User: What is the target?

Reply: It is a RelE/ParE family toxin from a type II toxin-antitoxin system in Nisaea, possibly just one domain of it.

User: The binder is a nanobody, numbered sequentially along its chain.

Target sequence: MKWRLEIDARAAKELRTFPADIKARILRIGELLTEFGPENVGQPHVRHLKDKLWEIRASGRDGIGRALYFITEGRRIVILSVFIKKTRKAPDRETAKAIKRMLDHG

Starting design: QVQLQESGGGLVQPGGSLRLSCAASGSSISGHDVGWYRQAPGKQREPVAISITEGSHIYAEPVKGRFTISRDNAQNKVYLQMNSLKPEDTAVYYCWLYYLSTMTKSWGQGTQVTVSS

Computed backbone of the complex, before any changes:
């Protein structure tokens, strides 16, 4: 039926430090996922990373915000971690963090 | 605040086509998400299509392959080409524009589309 967007409390803390435009765009793409369903929102806004893990890419004036999320039972979309990178840089630490948090949500 | 005025609705037979237009004034659509929602009698308003910034488009599952959203930033207009129309497409269609800075939407007045034999 309806999709719901949730954000891990730790990711919400991370998001508070983001530039306003990047934060707003991340939340907007999250809203699109709930409005249209995650299977109907694709690149360049989201991409699959591995297993259950997905990534939101949100462009802003001074960089690209990234939010790692997964889709779970009950039509829930859960944002697990957020970070900003202007260029590629090993997201392995952020991916590992997201996977660890994902286990907390079941 | 932008003002939005839809046009192009009407009565059409199943299998037919209509082209909706949305004229914007008071603000440019350039740089904004713009799109179409619809509301059938007795139902909740549902998303139809969205044009994100200047190229990315997202479609609701029931309209994929049949509807095409486009925008003309120079003329400050948004369009919805509706092909292969079905009775279940009968609804009031609303144009909208999203303000990222305030996280709010501005809505048009709506235009009626009726698909009936």
């Amino acid at each position: 039926m309806k999709w719901r967007l949730e954000i891990d409390a730790r990711a919400a803390k991370e998001l508070r430090t983001f530039p306003a435009d990047i934060k707003a765009r991340i939340l907007r793409i999250g809203e699109l996922l709930t409005e249209f369903g995650p299977e109907n929102v694709g690149q360049p806004h989201v991409r699959h990373l591995k297993d259950k893990l997905w990534e939101i890419r949100a462009s802003g004036r001074d960089g690209i915000g990234r939010a790692l999320y997964f889709i779970t039972e009950g039509r829930r979309i859960v944002i697990l971690s957020v970070f900003i990178k202007k260029t590629r840089k090993a997201p392995d630490r952020e991916t590992a963090k997201a996977i660890k948090r994902m286990l907390d949500h079941g | 605040q932008v003002q939005l005025q839809e046009s192009g609705g009407g009565l059409v037979q199943p299998g037919g086509s209509l082209r909706l237009s949305c004229a914007a004034s008071g603000s440019s659509i350039s740089g904004h998400d713009v799109g179409w929602y619809r509301q059938a009698p007795g139902k909740q308003r549902e998303p139809v299509a969205i044009s994100i910034t200047e190229g990315s488009h997202i479609y609701a599952e029931p309209v994929k392959g049949r509807f095409t959203i486009s925008r003309d930033n120079a003329q400050n207009k948004v369009y919805l080409q509706m092909n292969s129309l079905k009775p279940e497409d009968t609804a009031v269609y609303y144009c909208w524009l999203y303000y990222l800075s305030t996280m709010t939407k501005s809505w048009g007045q709506g235009t009626q589309v009726t698909v009936s034999s």

Where on the target is the site?

Reply: It is mostly helical, running from the target's Asp21 to Asn40, and continues into loop residues from Val41 to His45. It offers positive Arg25 and Arg28, negative Glu31 and Glu35, and hydrophobic Leu32 and Phe36. Every structure and binding effect described here comes from computation, not experiment.

User: The first trial is I58L in CDR2, where Ile58 rests against the target's Phe36 and Val41. Would it hurt the binder's grip?

Reply: No, predicted binding holds steady. Leucine keeps those contacts and also reaches the target's Leu32, so this hydrophobic patch seems to accept either shape. Ile58 stays, as ties leave the best design so far unchanged.

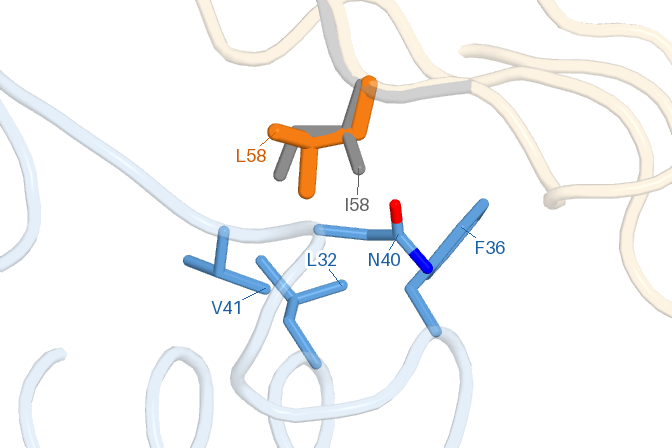
I58L beside the target's Leu32, Phe36 and Val41, with the old side chain gray, the new one orange and target residues blue. These views use one predicted model apiece and draw its polar contacts as dashes; a bond that most other predictions lack is treated as absent in the text.

User: In CDR3, Leu100 lies against the target's Ala24, Arg25 and Arg28. If L100K were built, would it beat the best design so far?

Reply: Probably not; it is predicted to fall short. Lys100 finds no lasting contact, and the binder's Lys105 loses its salt bridge to the target's Glu31. A positive charge likely sits poorly beside two arginines. Leu100 stays.

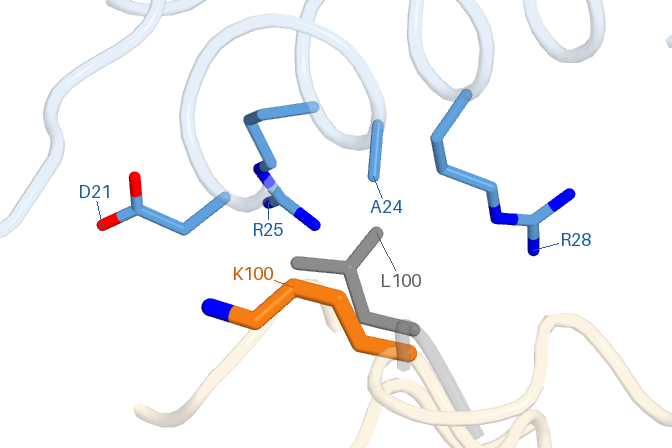
L100K near the target's Ala24, Arg25 and Arg28.

User: Next come I52W and M103W together. Ile52 in CDR2 contacts the target's His45, and Met103 in CDR3 grazes its Leu27. Does this variant retain less affinity?

Reply: Yes, far less is predicted, and no reliable binding arrangement emerges. A bulky tryptophan may crowd the interface, but either substitution could be responsible. Both are dropped.

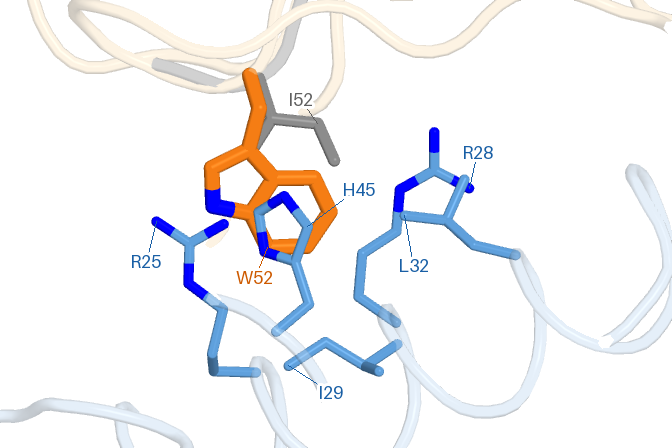
I52W with the target's Arg25, Arg28, Leu32 and His45.

User: Lys105 in CDR3 forms salt bridges with the target's Glu31 and Glu35, close to its Arg28. True or false: K105Y and the best design so far bind about equally?

Reply: False; the variant is predicted to bind better. Tyr105 hydrogen-bonds to Arg28 and Glu31, and the binder's Ile50 gains contact with the target's Leu32. In this design, relieving repulsion from Arg28 may outweigh the lost salt bridges. K105Y is carried forward.

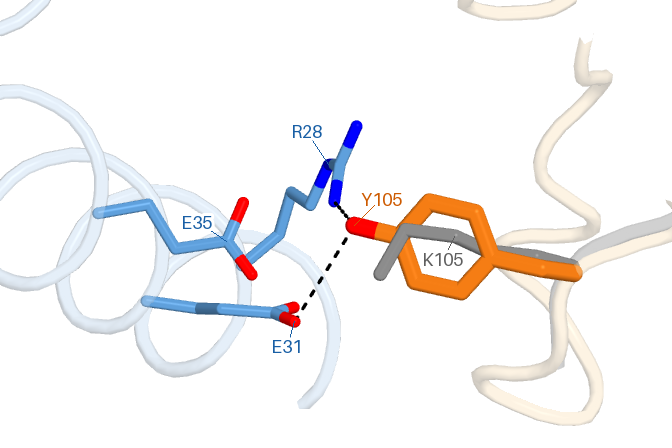
K105Y among the target's Arg28, Glu31 and Glu35.

User: Ile58 meets the target's Phe36 and Val41, while its CDR2 neighbor Tyr59 skims Phe36 and Asn40. Would I58M with Y59V leave binding unaffected?

Reply: Yes, essentially, in the prediction. Met58 keeps only Val41, Val59 brushes Phe36, and the binder's Met103 slips off the target's Leu27. This region appears tolerant of different hydrophobic shapes. Neither substitution is kept.

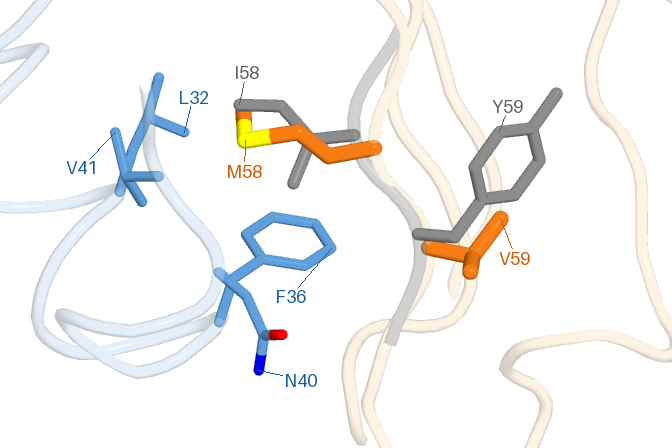
I58M and Y59V by the target's Phe36, Asn40 and Val41.

User: Asp33 in CDR1 forms a salt bridge with the target's Arg28, and Ile52 touches its His45. Can D33Y with I52Q out-bind the best design so far?

Reply: No, it is predicted to fall far short, without a trustworthy placement on the target. Removing the charge that pairs with Arg28 is a plausible cause, though this trial cannot separate the substitutions. Both are discarded.

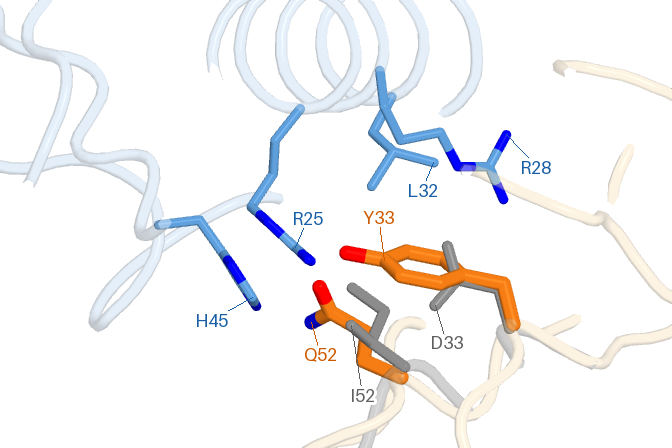
D33Y and I52Q, overlaid on the earlier design's pose, with the target's Arg25, Arg28 and His45.

User: Tyr98 in CDR3 leans on the target's Arg28, and Tyr59 lightly touches its Phe36 and Asn40. Would Y59K with Y98E hurt the grip?

Reply: Yes, predicted binding weakens greatly, and the modelled arrangement becomes unreliable. Aromatic rings pack well against arginine, so losing Tyr98 may matter, but Y59K could contribute. Both tyrosines stay.

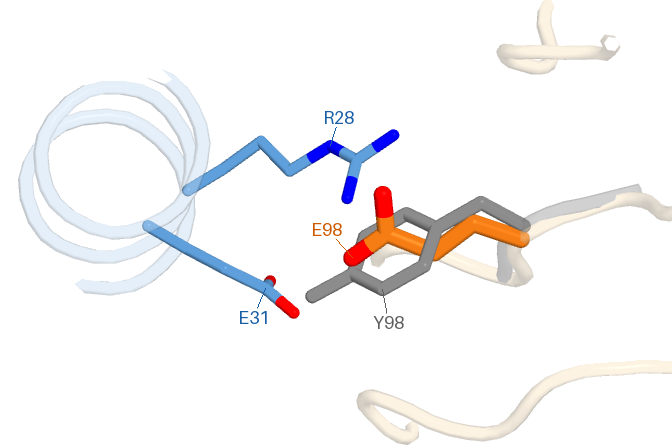
Y98E, overlaid on the earlier design's pose, near the target's Arg28 and Glu31.

User: D33A alone replaces the aspartate paired with the target's Arg28. If built, would it beat the best design so far?

Reply: Probably not; it is predicted to be far worse, with no dependable docking position. Alanine offers neither charge nor side-chain hydrogen bonds, which suggests that Asp33 anchors the interface. Asp33 remains.

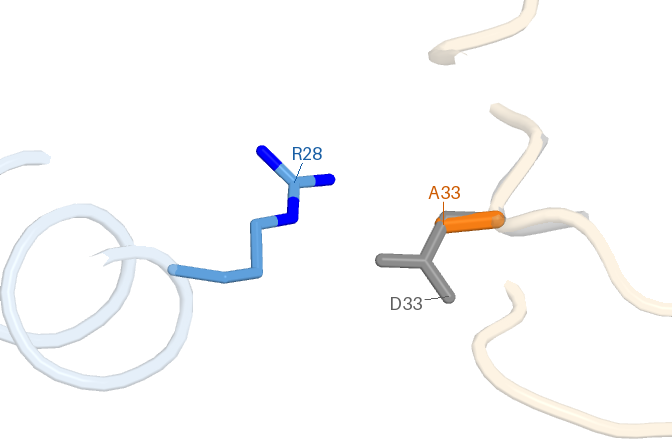
D33A, overlaid on the earlier design's pose, facing the target's Arg28.

User: Does Y59L, replacing the tyrosine that skims the target's Phe36 and Asn40, retain less affinity?

Reply: No, predicted affinity is about the same. Leu59 just grazes Phe36, the binder's Ile58 picks up Asn40, and its Met103 loses the target's Leu27. The ring at 59 seems to contribute little, but Tyr59 stays.

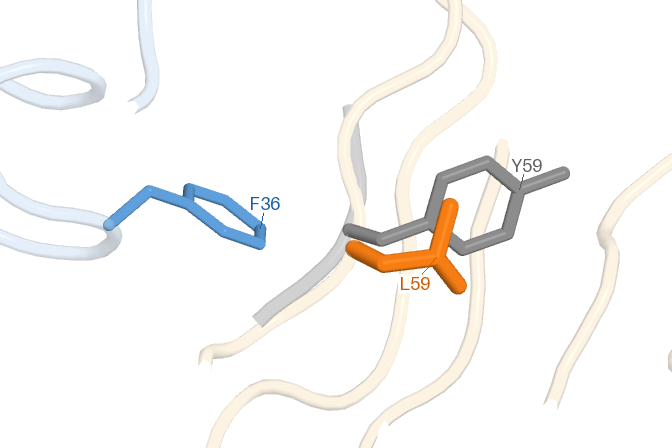
Y59L next to the target's Phe36.

User: The target's Arg28 pairs with the binder's Asp33 and lies against its Tyr98. True or false: a variant with D33E and Y98V binds about as well as the best design so far?

Reply: False; it is predicted to bind worse. Glu33 preserves the salt bridge and presses against Arg28, but Val98 hardly reaches it, and the binder's Met103 loses the target's Leu27. The missing ring may be the cost, although the longer acid is not tested alone. Neither is kept.

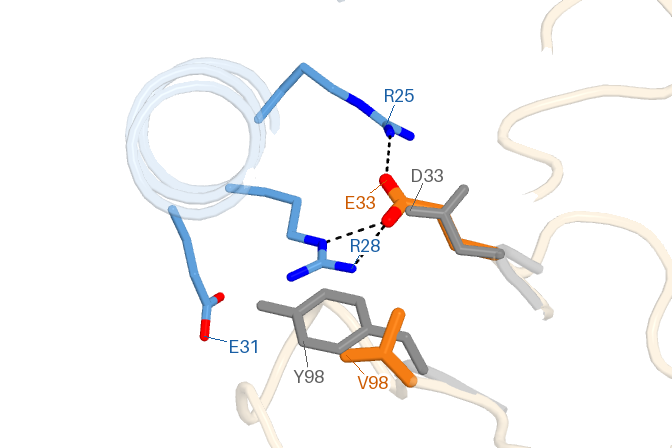
D33E and Y98V around the target's Arg25, Arg28 and Glu31.

User: In CDR3, Trp96 grazes the target's Arg28, and Tyr105 hydrogen-bonds to Arg28 and Glu31. Would W96D with Y105K leave binding unaffected?

Reply: No, predicted binding rises, and both are carried forward. Lys105 again bridges to the target's Glu31 and Glu35, near Arg28. The binder's Asp33, Tyr37 and Ile58 gain packing with the target's Arg28, Glu35 and Leu32, respectively.

This design differs from the start only by W96D, so that substitution accounts for the net gain. Asp96 makes no steady target contact, leaving the reason uncertain; its charge may ease repulsion between Lys105 and Arg28.

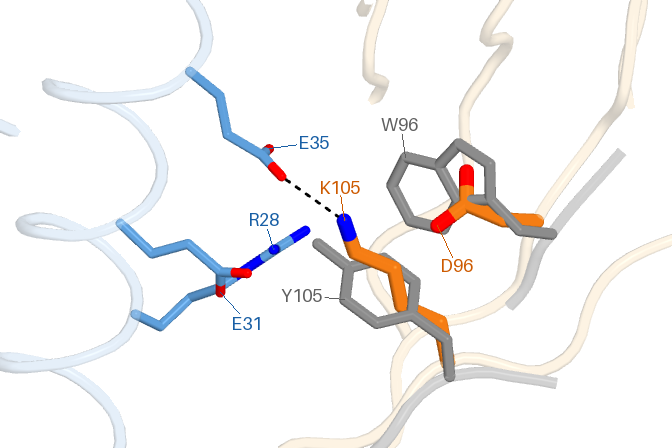
Y105K and W96D with the target's Arg28, Glu31 and Glu35.

User: Tyr59 still brushes the target's Phe36 and Asn40, and Tyr98 still meets its Arg28. Can Y59D with Y98Q out-bind the best design so far?

Reply: No, it falls far short in the prediction. Both new residues keep the old contacts, and only the packing of the binder's Lys64 against the target's Asn40 disappears. The contacts do not explain so large a drop. Both substitutions are dropped.

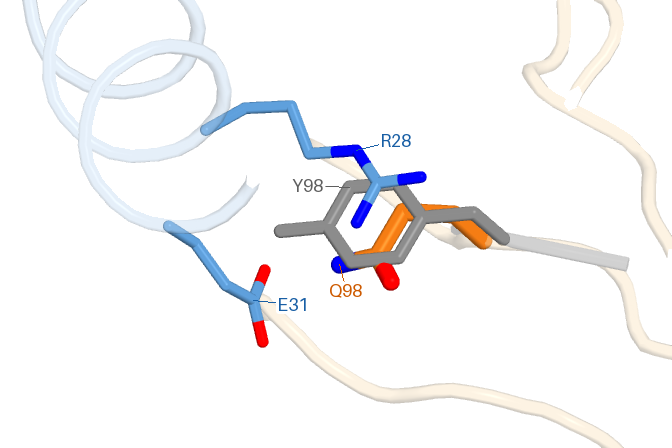
Y98Q beside the target's Arg28 and Glu31.

User: Would I52T, replacing the isoleucine against the target's His45, hurt the grip?

Reply: No, it is predicted to improve it. Thr52 keeps that packing and adds a hydrogen bond to His45. The binder's Thr53 now hydrogen-bonds to the target's Arg25, and its Glu54 settles against Pro44 and His45, though its Ile58 loses the target's Leu32. A small hydroxyl-bearing side chain probably lets CDR2 fit more closely. I52T is carried forward.

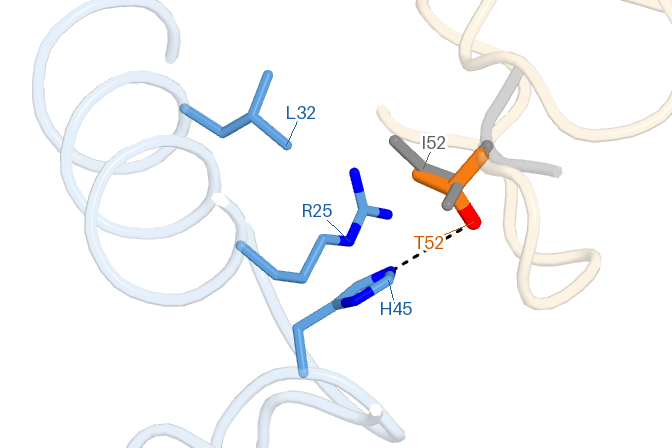
I52T with the target's Arg25, Leu32 and His45.

User: Met103 now contacts the target's Ala24 and Leu27, and Lys105 pairs with its Glu35, near Arg28. If built, would M103R with K105R beat the best design so far?

Reply: Probably not; they are predicted to be even. Arg103 keeps Leu27 and trades Ala24 for a salt bridge to the target's Glu31. Arg105 behaves like the lysine, and the binder's Leu100 gains contact with Arg28. Gains and losses may cancel, and neither substitution is kept.

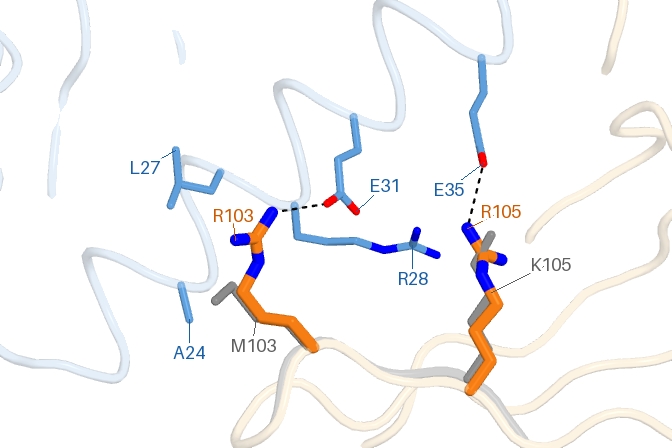
M103R and K105R along the target's Ala24, Leu27, Arg28, Glu31 and Glu35.

User: Asp33 now forms salt bridges with the target's Arg25 and Arg28, also resting against the latter. Does D33Q retain less affinity?

Reply: Yes, less is predicted. Gln33 makes only a hydrogen bond to Arg28, and the binder's Thr53, Glu54 and Ser56 lose contacts with the target's Arg25, Pro44 and His45, respectively. A neutral amide apparently cannot fully replace the charge. Asp33 stays.

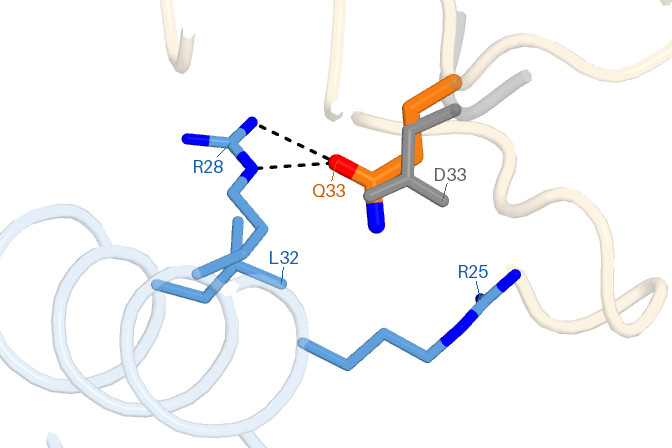
D33Q facing the target's Arg25 and Arg28.

User: K105R alone replaces the lysine paired with the target's Glu35, near Arg28. True or false: it binds about as well as the best design so far?

Reply: True, as predicted they are about equal. Arg105 bridges to the target's Glu31 as well as Glu35, and the binder's Leu100 gains contact with Arg28. The positive charge remains close to Arg28, perhaps limiting any benefit. Lys105 stays.

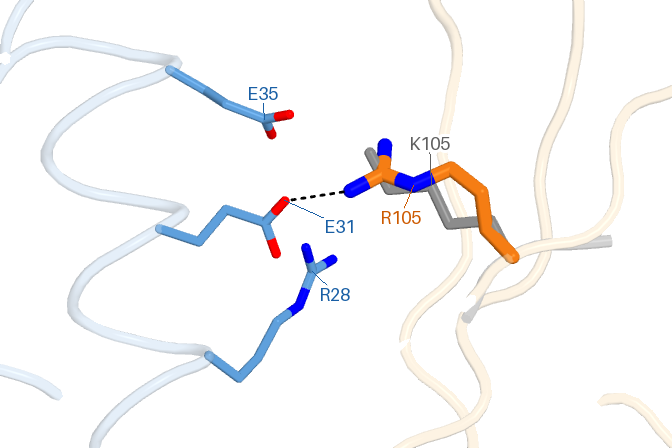
K105R among the target's Arg28, Glu31 and Glu35.

User: Thr53 in CDR2 hydrogen-bonds to the target's Arg25. Would T53V leave binding unaffected?

Reply: Yes, predicted binding is essentially unchanged. Valine has a similar shape but no hydroxyl, and only brushes Arg25, so that hydrogen bond seems dispensable. Thr53 is retained.

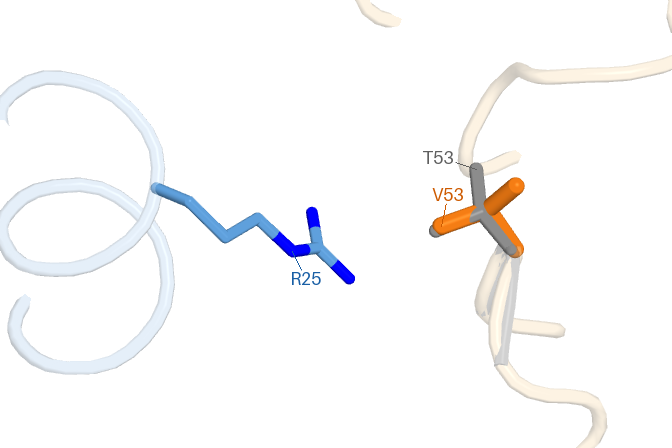
T53V next to the target's Arg25.

User: Can Y98D, replacing the tyrosine against the target's Arg28, out-bind the best design so far?

Reply: No, it is predicted to fall short. Asp98 touches Arg28 without forming a salt bridge. The binder's Ile50 gains the target's Leu32, while its Met103 loses Ala24. The position probably benefits more from a broad ring than from an opposite charge. Tyr98 stays.

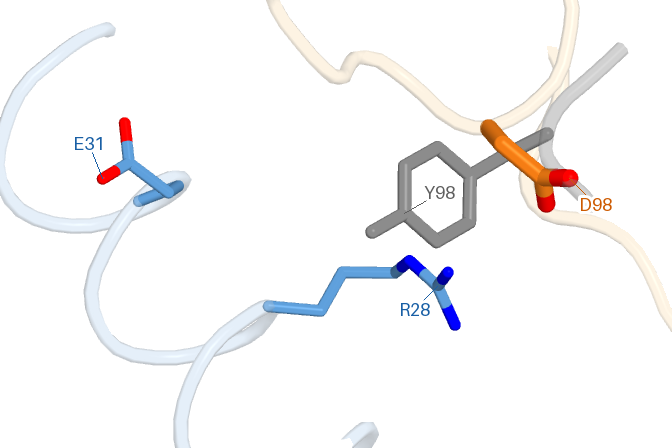
Y98D beside the target's Arg28 and Glu31.

User: Which design is best overall?

Reply: The one carrying I52T and W96D, with Lys105 restored. It is predicted to bind far better than the start, and its interface is modelled with confidence.

Final design: QVQLQESGGGLVQPGGSLRLSCAASGSSISGHDVGWYRQAPGKQREPVAISTTEGSHIYAEPVKGRFTISRDNAQNKVYLQMNSLKPEDTAVYYCDLYYLSTMTKSWGQGTQVTVSS

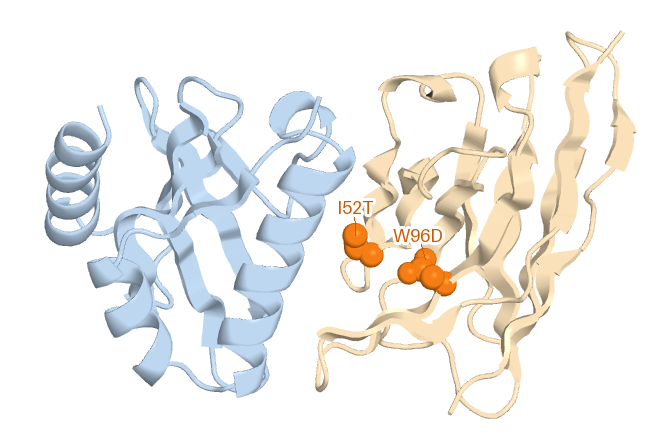
The whole final complex, with the target pale blue, the binder pale orange and side chains that differ from the start as orange spheres.

User: What does this target want from a binder?

Reply: The predictions favor building around the target's Arg25 and Arg28, with the binder's Asp33 supplying negative charge and its Tyr98 and Leu100 supplying aromatic and aliphatic packing. They also favor aspartate over tryptophan at binder position 96, and a small hydrogen-bonding threonine at 52, facing the target's His45.

The target's Phe36 is covered by the binder's Pro47, Ile50, Ile58 and Ala60, while the binder's Tyr37 and Lys64 hydrogen-bond to the target's Glu35 and Asn40. Of these, only position 58 is varied, and it accepts similar hydrophobic residues. Binder position 105 takes lysine or arginine opposite Glu35, and tyrosine is favored over lysine when Trp96 is present. Positions 53 and 59 tolerate valine and leucine, respectively.

The predictions argue against neutralizing Asp33, putting lysine at 100, or replacing the ring at 98. Paired tryptophans at 52 and 103 also fare poorly, as do charged residues at 59, though those appear only alongside substitutions at 98.